Designing a minibinder for a FeoA-like domain

An exposed strand edge beside a partly greasy surface poses a double chemical problem: a binder must satisfy backbone hydrogen bonds while fitting its side chains among both nonpolar and charged neighbours. Here that site belongs to a ferrous iron transporter FeoA-like domain-containing protein from unclassified Candidatus Margulisiibacteriota.

Target sequence: MFPLVMLNVGELAQVSEVFYRQTGDDVYLERLESMGIRSGREISVVTNNRNGPLVVLVGNSRIALARNIAKKIMVRRI

Starting binder, an 88-residue miniprotein: SRREVVDVILFLDDENEGGVIVAAVVYRDDDGRLRFRLLVIDAPDAEDAEELALESEDAEEHEVPPDATEEDAFEEALRRGWRLFRRQ

Predicted structure:
Amino acid sequence: MFPLVMLNVGELAQVSEVFYRQTGDDVYLERLESMGIRSGREISVVTNNRNGPLVVLVGNSRIALARNIAKKIMVRRI
Amino acid sequence: SRREVVDVILFLDDENEGGVIVAAVVYRDDDGRLRFRLLVIDAPDAEDAEELALESEDAEEHEVPPDATEEDAFEEALRRGWRLFRRQ
């Protein structure tokens, strides 16, 4: 299990956990889940350039995540 | 039918205090030409983001060069969408 931000382009992983440690983070968790980012979902990286957002593929959607959020999403390679 | 969706990009950051997302929809028009649209959406509407970005009067319409590939259009939509999102 490791942070999504460390997943390489072309690697397939499964979401293990999403960590929000601060009170009031329920809105961000709800947004992630509405986009399909929840435990058990397959996820892959489209782009991972340090100068921009992390872009992932979940289902039929591409999601551009701030890298700070991508550090809070735990995945495992499959 | 009419417009064929090529890509949907949703922009999210936990530092965005406004509770919004940005949707970028890359599509082909009736002539097969690539275009994209950008829309600022309240978080509860995220499930409809593709349809809203494609159809809303509030969406920003953007063209790409006529010889652009789908990868080129994706990169431009990503760049402009991210810039728009950071301003929210």
């Amino acid at each position: 299990m490791f942070p999504l931000v460390m997943l390489n382009v072309g690697e397939l992983a499964q979401v293990s956990e999403v960590f929000y440690r601060q009170t009031g983070d329920d809105v961000y968790l709800e947004r992630l889940e509405s986009m399909g980012i929840r435990s058990g979902r397959e996820i892959s990286v489209v782009t991972n350039n340090r100068n921009g957002p992390l872009v992932v593929l979940v289902g039929n959607s591409r999601i551009a995540l701030a890298r700070n959020i991508a550090k809070k999403i735990m995945v495992r390679r499959i | 039918s009419r417009r064929e969706v090529v890509d949907v990009i949703l922009f999210l950051d936990d530092e965005n205090e406004g509770g919004v997302i940005v949707a970028a929809v890359v599509y082909r028009d009736d002539d097969g030409r690539l275009r994209f649209r950008l829309l600022v959406i309240d978080a509860p509407d995220a499930e409809d983001a593709e349809e809203l970005a494609l159809e809303s009067e509030d969406a920003e319409e953007h063209e790409v060069p006529p010889d652009a590939t789908e990868e080129d259009a994706f990169e431009e939509a990503l760049r402009r969408g991210w810039r728009l999102f950071r301003r929210q």

All structures and binding effects here are inferred by computation, not observed in experiments.

In the starting model, the binder's first strand pairs with the target's backbone at Arg62, Ala64 and Ala66. The loop after it reaches the target's Tyr28 and Asn68, and the binder's second helix lies against Val46, Pro53 and Val55. Every mutation is in the binder, and the contact partners named are always the target's. Each mutant is made from, and compared with, the best design so far, called the baseline.

1. Problem: The mutations are aspartate 7 to glutamate and glutamate 15 to phenylalanine. Asp7 forms a salt bridge with the target's Arg62, while Glu15 only grazes Tyr28. Can this pair be regarded as beneficial for engaging the target? Solution: No, it is predicted to be detrimental, and the baseline stays. The mutant cannot be placed reliably on the target, so the cause is unclear. Keeping the charge at position 7 does not guarantee success.

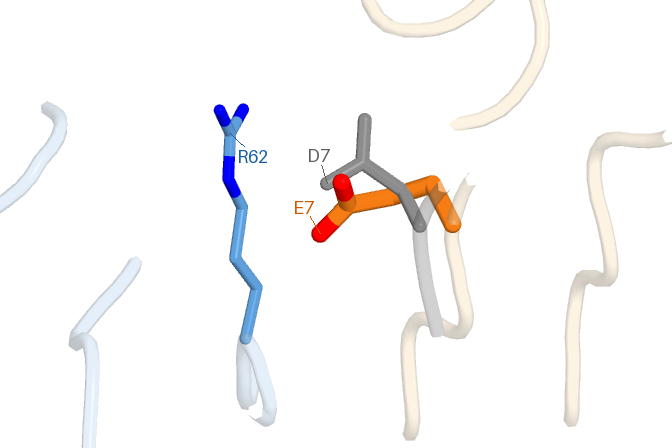
Aspartate 7 to glutamate near Arg62, with the old side chain gray, the new one orange and target residues blue. Only one of the repeated predictions is pictured each time, with dashes for its possible hydrogen bonds; the text counts only contacts that most of the models share.

2. Problem: Take leucine 10 to proline and isoleucine 21 to valine. Both original residues rest on the target's Met35, and Leu10 makes backbone hydrogen bonds with Arg62 and Ala64. Is the binder likely to become stickier? Solution: No, it is predicted to be less sticky and is set aside. No dependable complex emerges. Proline lacks the amide hydrogen used in strand pairing, a plausible cause, though the smaller valine may contribute.

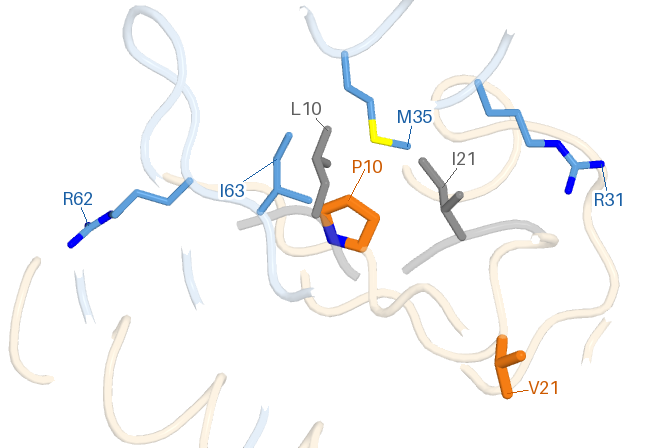
Leucine 10 to proline and isoleucine 21 to valine, with the target's Arg31, Met35, Arg62 and Ile63.

3. Problem: This mutant combines aspartate 30 to glutamate, alanine 43 to proline, glutamate 47 to glycine and arginine 83 to glutamate. Ala43 brushes the target's Arg31, and the rest make no lasting contact. Do these mutations disrupt association? Solution: Yes, association is predicted to suffer, so none is kept. The binding arrangement is uncertain, and contacts offer no explanation. Glycine in a helix might loosen the binder's own fold.

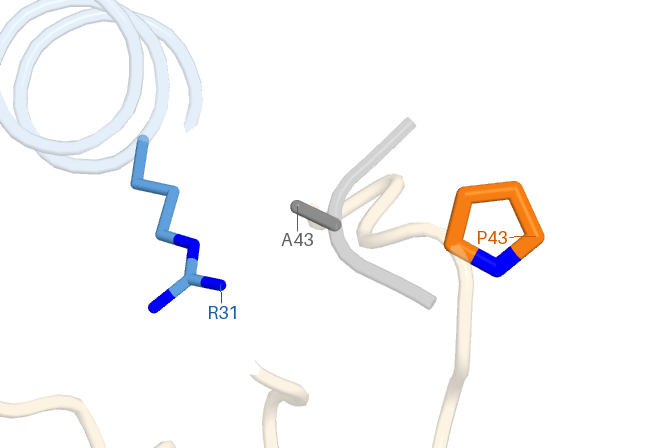
Alanine 43 to proline near the target's Arg31, with the mutant laid onto the baseline's pose.

4. Problem: Consider leucine 10 to tryptophan, phenylalanine 11 to methionine, glutamate 15 to tryptophan and leucine 78 to histidine. Leu10, Phe11 and Leu78 lie against the target's Met35, Ala64 and Val55 respectively, and Glu15 skims Tyr28. How well does this mutant bind? Solution: It is predicted to bind far less well, and the baseline stands. Its placement is unresolved. A polar histidine may suit Val55 poorly, but no single mutation can be blamed.

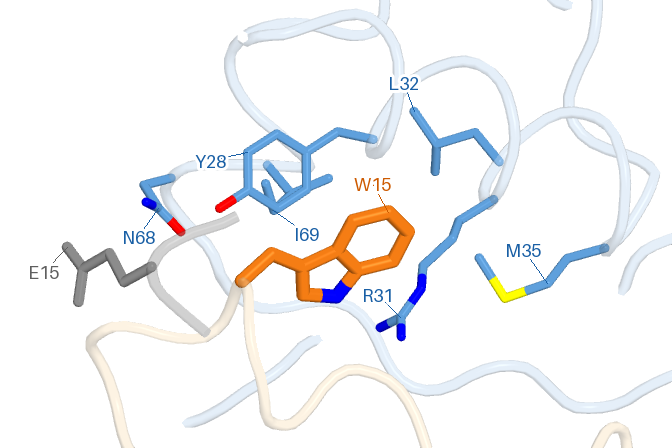
Glutamate 15 to tryptophan, with target residues including Tyr28, Arg31 and Asn68.

5. Problem: The mutations are leucine 12 to isoleucine, aspartate 14 to glutamate, asparagine 16 to aspartate and isoleucine 21 to valine. Leu12 sits against the target's Arg31, Met35 and Leu65, and Ile21 against Met35. Asp14 hydrogen-bonds to Tyr28 and Asn68 and pairs with Lys72, while Asn16 has no regular partner. What is the binding outcome? Solution: Binding is predicted to be impaired, and the mutant is dropped. With no trustworthy complex, one can only suggest that reshaping Leu12 and trimming Ile21 spoil the fit around Met35.

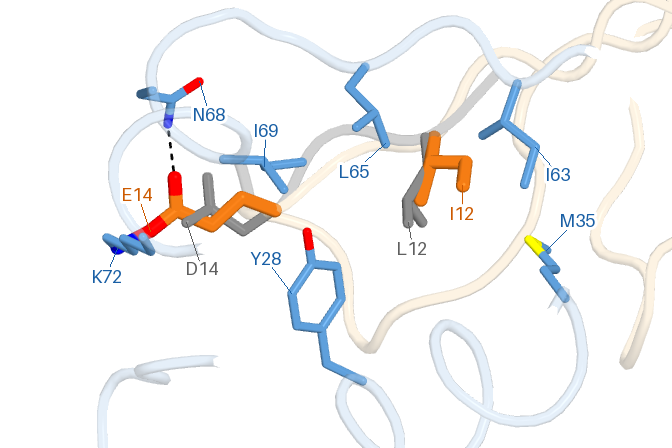
Leucine 12 to isoleucine and aspartate 14 to glutamate, with target residues including Tyr28, Met35, Leu65 and Lys72.

6. Problem: Take isoleucine 9 to tyrosine and valine 20 to isoleucine. Ile9 lightly touches the target's Arg62 and Ala64, and Val20 grazes Arg31. In which direction does affinity shift? Solution: Predicted affinity drops sharply, leaving the baseline in place. The model settles on no clear arrangement. Isoleucine favors strands, so Ile9 may support the pairing strand more than its light contacts suggest.

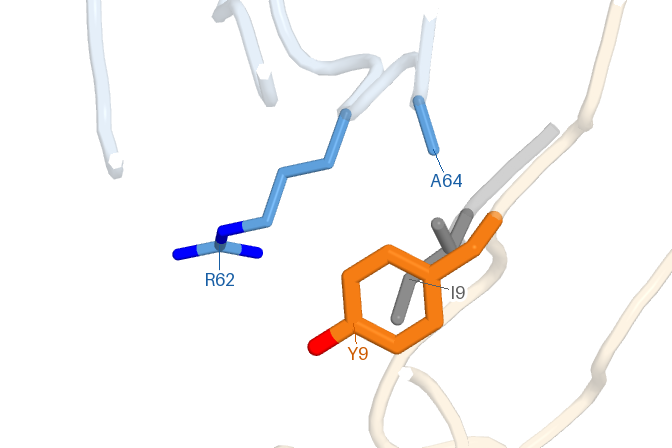
Isoleucine 9 to tyrosine, with the target's Arg62 and Ala64.

7. Problem: This mutant pairs aspartate 14 to glutamate with alanine 46 to valine. Asp14 engages the target's Tyr28, Asn68, Ile69 and Lys72, while Ala46 just reaches Ser34. Can the pair be regarded as beneficial? Solution: No, it is computed to be detrimental and is not carried forward. The new contacts cannot be read reliably. Valine branches close to the backbone, which may suit the binder's first helix poorly, but its effect is not isolated.

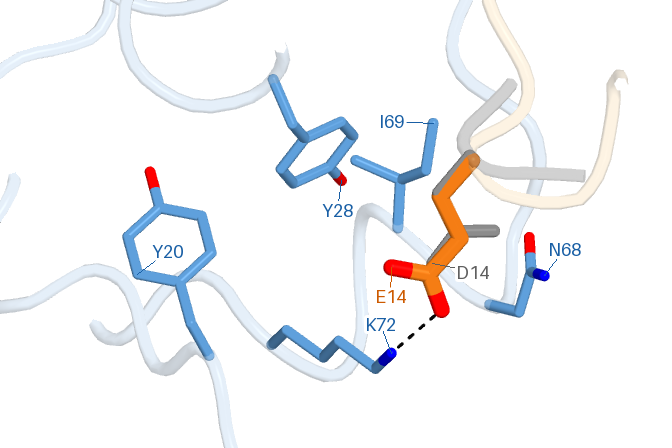
Aspartate 14 to glutamate, with the target's Tyr20, Tyr28, Asn68, Ile69 and Lys72.

8. Problem: Consider glycine 19 to tyrosine and tryptophan 82 to methionine. The backbone of Gly19 hydrogen-bonds to the target's Arg31, and Trp82 covers Pro53 and Ala66. Is this binder likely to be stickier? Solution: No, it is predicted to be much less sticky and is discarded. No convincing complex forms in the model. The loop may need glycine's flexibility, and methionine lacks the broad ring that stacks well on proline.

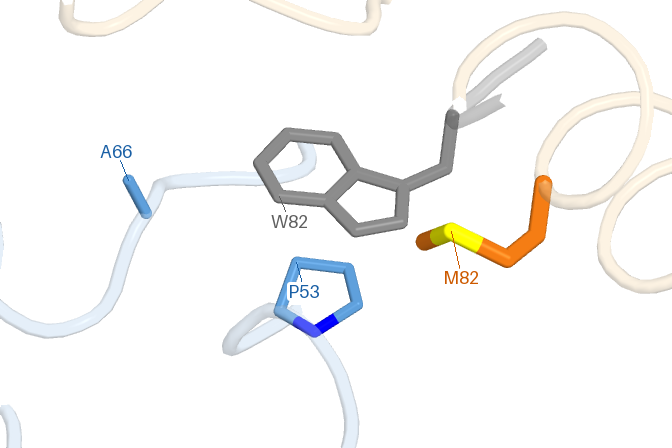
Tryptophan 82 to methionine, with the target's Pro53 and Ala66.

9. Problem: The mutations are aspartate 7 to tyrosine and leucine 10 to tryptophan. Asp7 makes its salt bridge to the target's Arg62, and Leu10 rests on Met35 within the paired strand. Do they disrupt association? Solution: No, association is predicted to improve, and this becomes the baseline. Tyr7 lies against Arg62 without a salt bridge. Trp10 keeps the backbone bonds and reaches Ile63 as well as Met35, while the binder's Asp13 and Glu15 gain hydrogen bonds to Asn68. Aromatic rings suit arginine's flat charged group, which may help, although the two mutations cannot be separated.

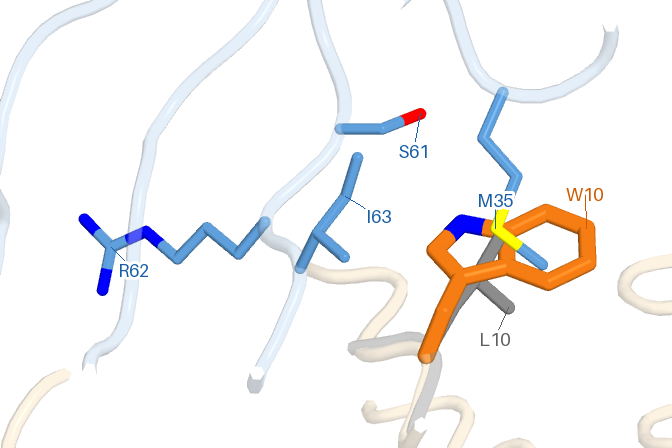
Leucine 10 to tryptophan, with the target's Met35, Ser61, Arg62 and Ile63.

10. Problem: Take tyrosine 7 to aspartate, asparagine 16 to aspartate, glycine 19 to aspartate and proline 44 to alanine. Tyr7 leans on the target's Arg62, Gly19 hydrogen-bonds to Arg31, Pro44 skims Arg31, and Asn16 has no settled contact. How well does this mutant bind? Solution: Far less well, by prediction, so the baseline holds. Its position on the target is uncertain. As in mutant 8, a large loss accompanies replacing Gly19, which hints that the loop needs it.

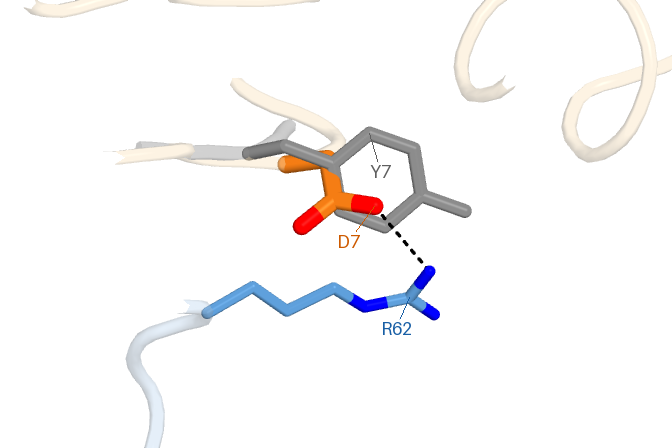
Tyrosine 7 to aspartate beside the target's Arg62.

11. Problem: This mutant carries isoleucine 21 to methionine and glutamate 47 to leucine. Ile21 contacts the target's Met35, and Glu47 brushes Ser34. What is the binding outcome? Solution: The model indicates impaired binding, and neither mutation stays. Met21 contacts Arg31 instead of Met35, Leu47 settles against Ser34, and the binder's Glu71 gains a salt bridge to Arg62. These additions apparently do not repay the lost hydrophobic cover on Met35.

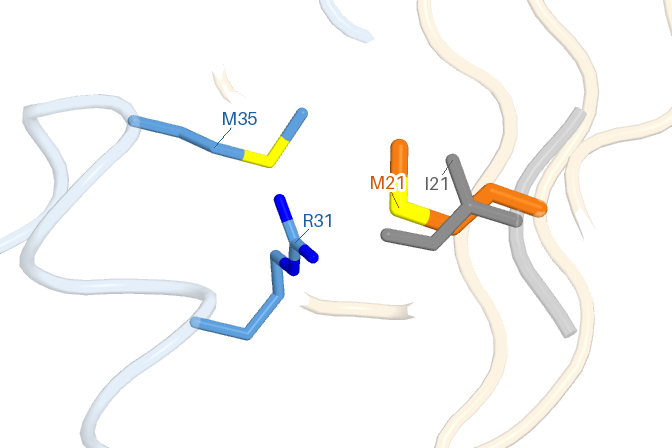
Isoleucine 21 to methionine, with the target's Arg31 and Met35.

12. Problem: Consider isoleucine 9 to valine and glutamate 71 to leucine. Ile9 grazes the target's Arg62 and Ala64, and Glu71 has no persistent partner. Which way does affinity move? Solution: Predicted affinity falls steeply, and the baseline is retained. No reliable complex is available to explain it. Valine also favors strands, so Ile9's exact shape may matter, or the loss of negative charge near Arg62.

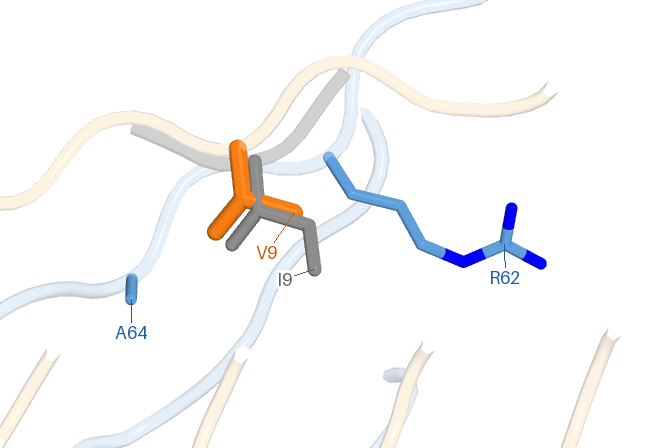
Isoleucine 9 to valine, with the target's Arg62 and Ala64.

13. Problem: The mutations are valine 8 to threonine, aspartate 14 to glutamate, alanine 46 to leucine and phenylalanine 85 to valine. Val8 makes a backbone bond with the target's Arg62. Asp14 now engages Tyr20, Tyr28, Asn68, Ile69 and Lys72, Ala46 touches Met35, and Phe85 makes no lasting contact. Can this set be regarded as beneficial? Solution: Yes, it is predicted to be highly beneficial and becomes the baseline. Leu46 covers Ser34 and Met35. Glu14 keeps Tyr28, Ile69 and Lys72, Thr8 only skims Arg62, and Val85 stays clear. The binder's Leu12 trades Met35 for Tyr28 and Leu32, Ile9 closes on Arg62, and Asp13 releases Ala66 and Asn68. Better hydrophobic packing is a plausible reason, since Glu14 also appears in two weaker mutants.

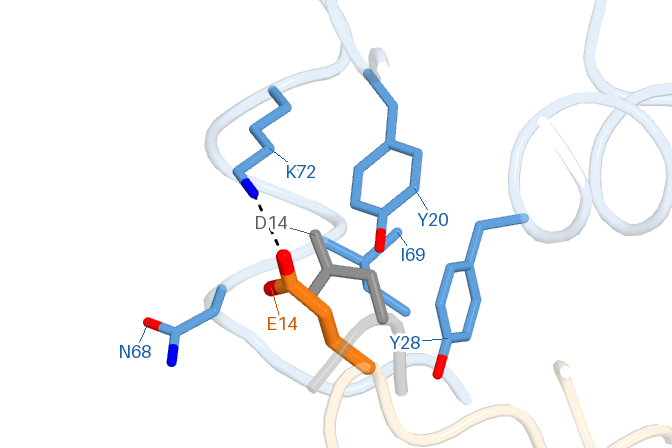
Aspartate 14 to glutamate among the target's Tyr20, Tyr28, Asn68, Ile69 and Lys72.

14. Problem: Take glutamate 15 to arginine and phenylalanine 74 to isoleucine. Glu15 brushes the target's Tyr28, and Phe74 spans Val46, Val55 and Arg62. Is the binder likely to become stickier? Solution: No, it is expected to be less sticky and is not kept. Arg15 remains peripheral, and Ile74 retains only Arg62. The binder's Tyr7 gains Asn60 and Ser61, but Leu12 loses Leu65. Isoleucine probably cannot cover the two valines as the ring does.

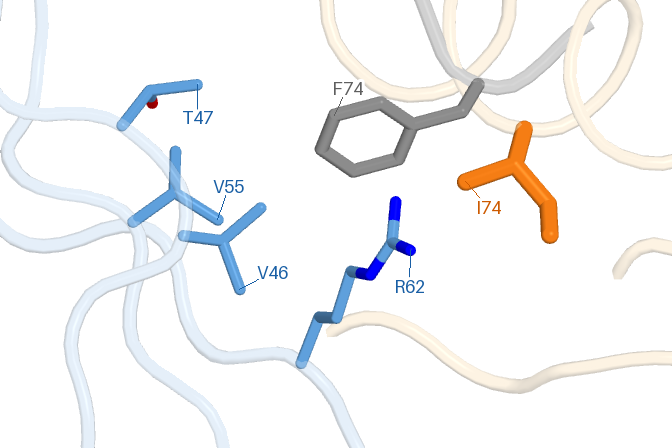
Phenylalanine 74 to isoleucine, with the target's Val46, Thr47, Val55 and Arg62.

15. Problem: This mutant combines tyrosine 7 to histidine with leucine 12 to alanine. Tyr7 rests on the target's Arg62, and Leu12 nestles among Tyr28, Leu32, Leu65 and Ile69. Does the pair disrupt association? Solution: Yes, severely in the prediction, so the baseline remains. His7 hydrogen-bonds to Arg62, and the binder's Asp13 gains a bond to Tyr28. Ala12 keeps its backbone bonds to Ala64 and Ala66 but loses the side-chain packing, suggesting that strand pairing cannot make up for an empty pocket.

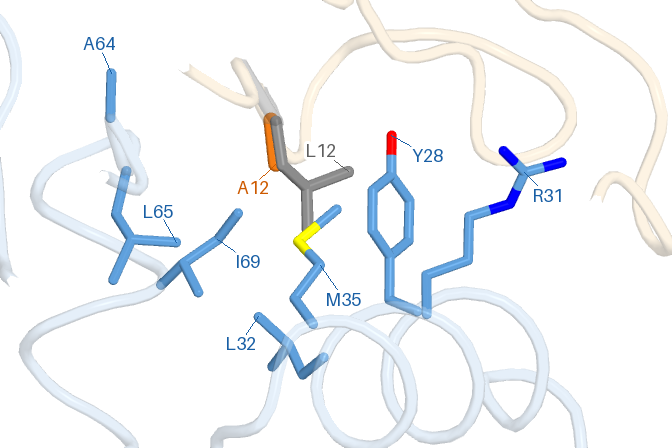
Leucine 12 to alanine, with target residues including Tyr28, Leu32, Leu65 and Ile69.

16. Problem: Consider leucine 12 to methionine, aspartate 45 to glycine, leucine 46 to isoleucine and phenylalanine 74 to tryptophan. Leu12 fills the target's pocket by Leu65, and Asp45 has no regular partner. Leu46 covers Ser34 and Met35, while Phe74 spans Val46, Val55 and Arg62. How well does this mutant bind? Solution: It is predicted to bind less well and is set aside. Met12 adds Arg31 and Met35, Gly45 grazes Arg31, Ile46 keeps the same partners, and Trp74 loses Val46. Wider contact need not mean better fit, perhaps because flexible methionine costs more to hold still.

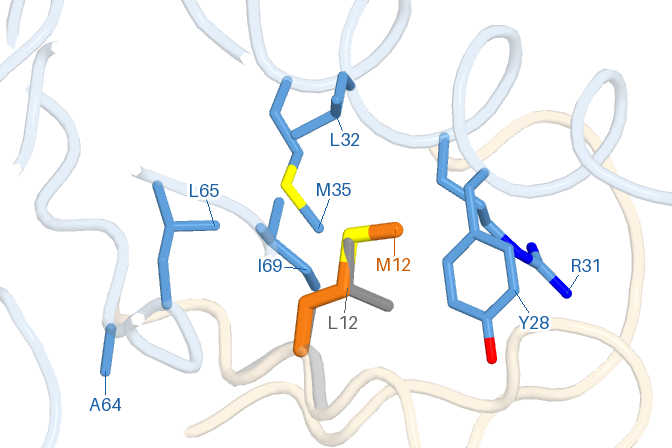
Leucine 12 to methionine, with target residues including Tyr28, Arg31, Met35 and Leu65.

17. Problem: The mutations are leucine 12 to proline, glutamate 17 to methionine, leucine 46 to phenylalanine and phenylalanine 74 to methionine. Leu12 fills its pocket and bonds to the target's backbone at Ala64 and Ala66, and Glu17 skims Tyr28. Leu46 covers Ser34 and Met35, and Phe74 meets Val46, Val55 and Arg62. What is the binding outcome? Solution: Predicted binding is greatly impaired, and the baseline stays. Pro12 touches Tyr28, Leu32, Met35 and Ile63 but loses the backbone bonds. Met17 grazes Gly24 and Val27, Phe46 adds Arg31, and Met74 loses Val55. The binder's Glu14 and Asn16 stop hydrogen-bonding to Tyr28, and Ile21 leaves Met35. Proline probably breaks the strand pairing and displaces the following loop.

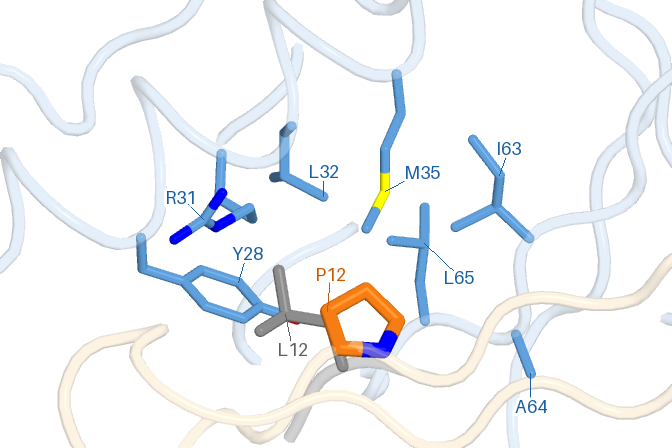
Leucine 12 to proline, with target residues including Tyr28, Met35, Ile63 and Ala64.

18. Problem: Take tryptophan 10 to leucine and glutamate 14 to aspartate. Trp10 contacts the target's Met35 and Ile63, while Glu14 engages Tyr28, Ile69 and Lys72. In which direction does affinity shift? Solution: Predicted affinity rises, and this becomes the baseline. Leu10 gives up Ile63 but keeps Met35 and the strand pairing. Asp14 loses the Lys72 salt bridge, keeps Tyr28 and Ile69, touches Ala66 and hydrogen-bonds to Asn68. The binder's Leu12 also gains Arg31. The shorter acid may seat the loop more closely, though credit is shared. Both mutations restore starting residues, so the earlier gains may have come from the mutations that accompanied Trp10 and Glu14.

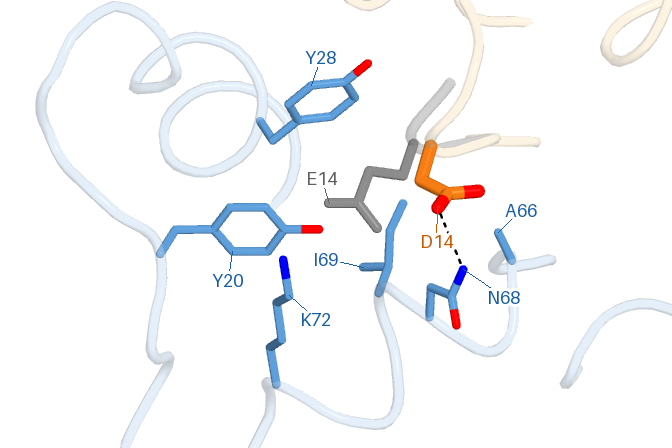
Glutamate 14 to aspartate, with the target's Tyr20, Tyr28, Ala66, Asn68, Ile69 and Lys72.

Mutant 18 is the best design overall, predicted to bind far better than the start and modelled with a confident interface. It differs from the start by aspartate 7 to tyrosine, valine 8 to threonine, alanine 46 to leucine and phenylalanine 85 to valine.

Final sequence: SRREVVYTILFLDDENEGGVIVAAVVYRDDDGRLRFRLLVIDAPDLEDAEELALESEDAEEHEVPPDATEEDAFEEALRRGWRLVRRQ

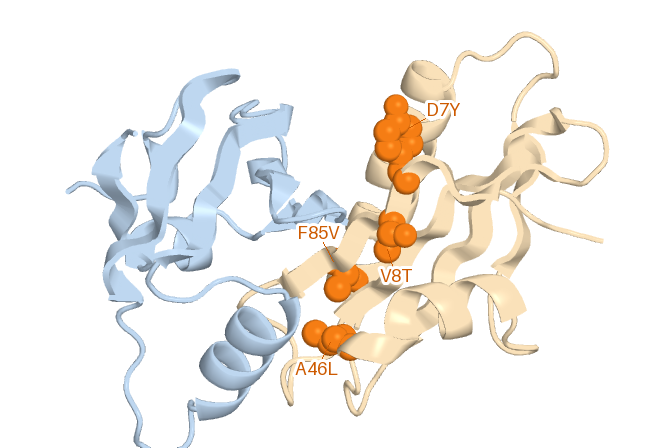
The final complex, with the target pale blue, the binder pale orange and side chains that differ from the start as orange spheres.

For this target, the predictions favor an unbroken binder strand whose positions 8, 10 and 12 pair with the target's backbone at Arg62, Ala64 and Ala66. They favor leucine at binder position 12, in the pocket lined by the target's Tyr28, Leu32, Leu65 and Ile69, and aliphatic cover for Met35 from the binder's Leu10, Ile21 and Leu46. The target's Arg62 appears well served by the binder's Tyr7, Ile9 and Phe74, without a salt bridge. The binder's Phe74, Leu78 and Trp82 supply large hydrophobic side chains for the target's Val46, Val55 and Pro53. In the binder's loop, a short acid at 14 suits the target's Asn68, and glycine at 19 offers its backbone to Arg31.

Although no mutation is tested alone, the predictions argue against proline in the pairing strand, shrinking the binder's Leu12, or replacing its Ile9, Gly19, Ile21 or Phe74. They favor side chains that fit over those that merely touch more of the target.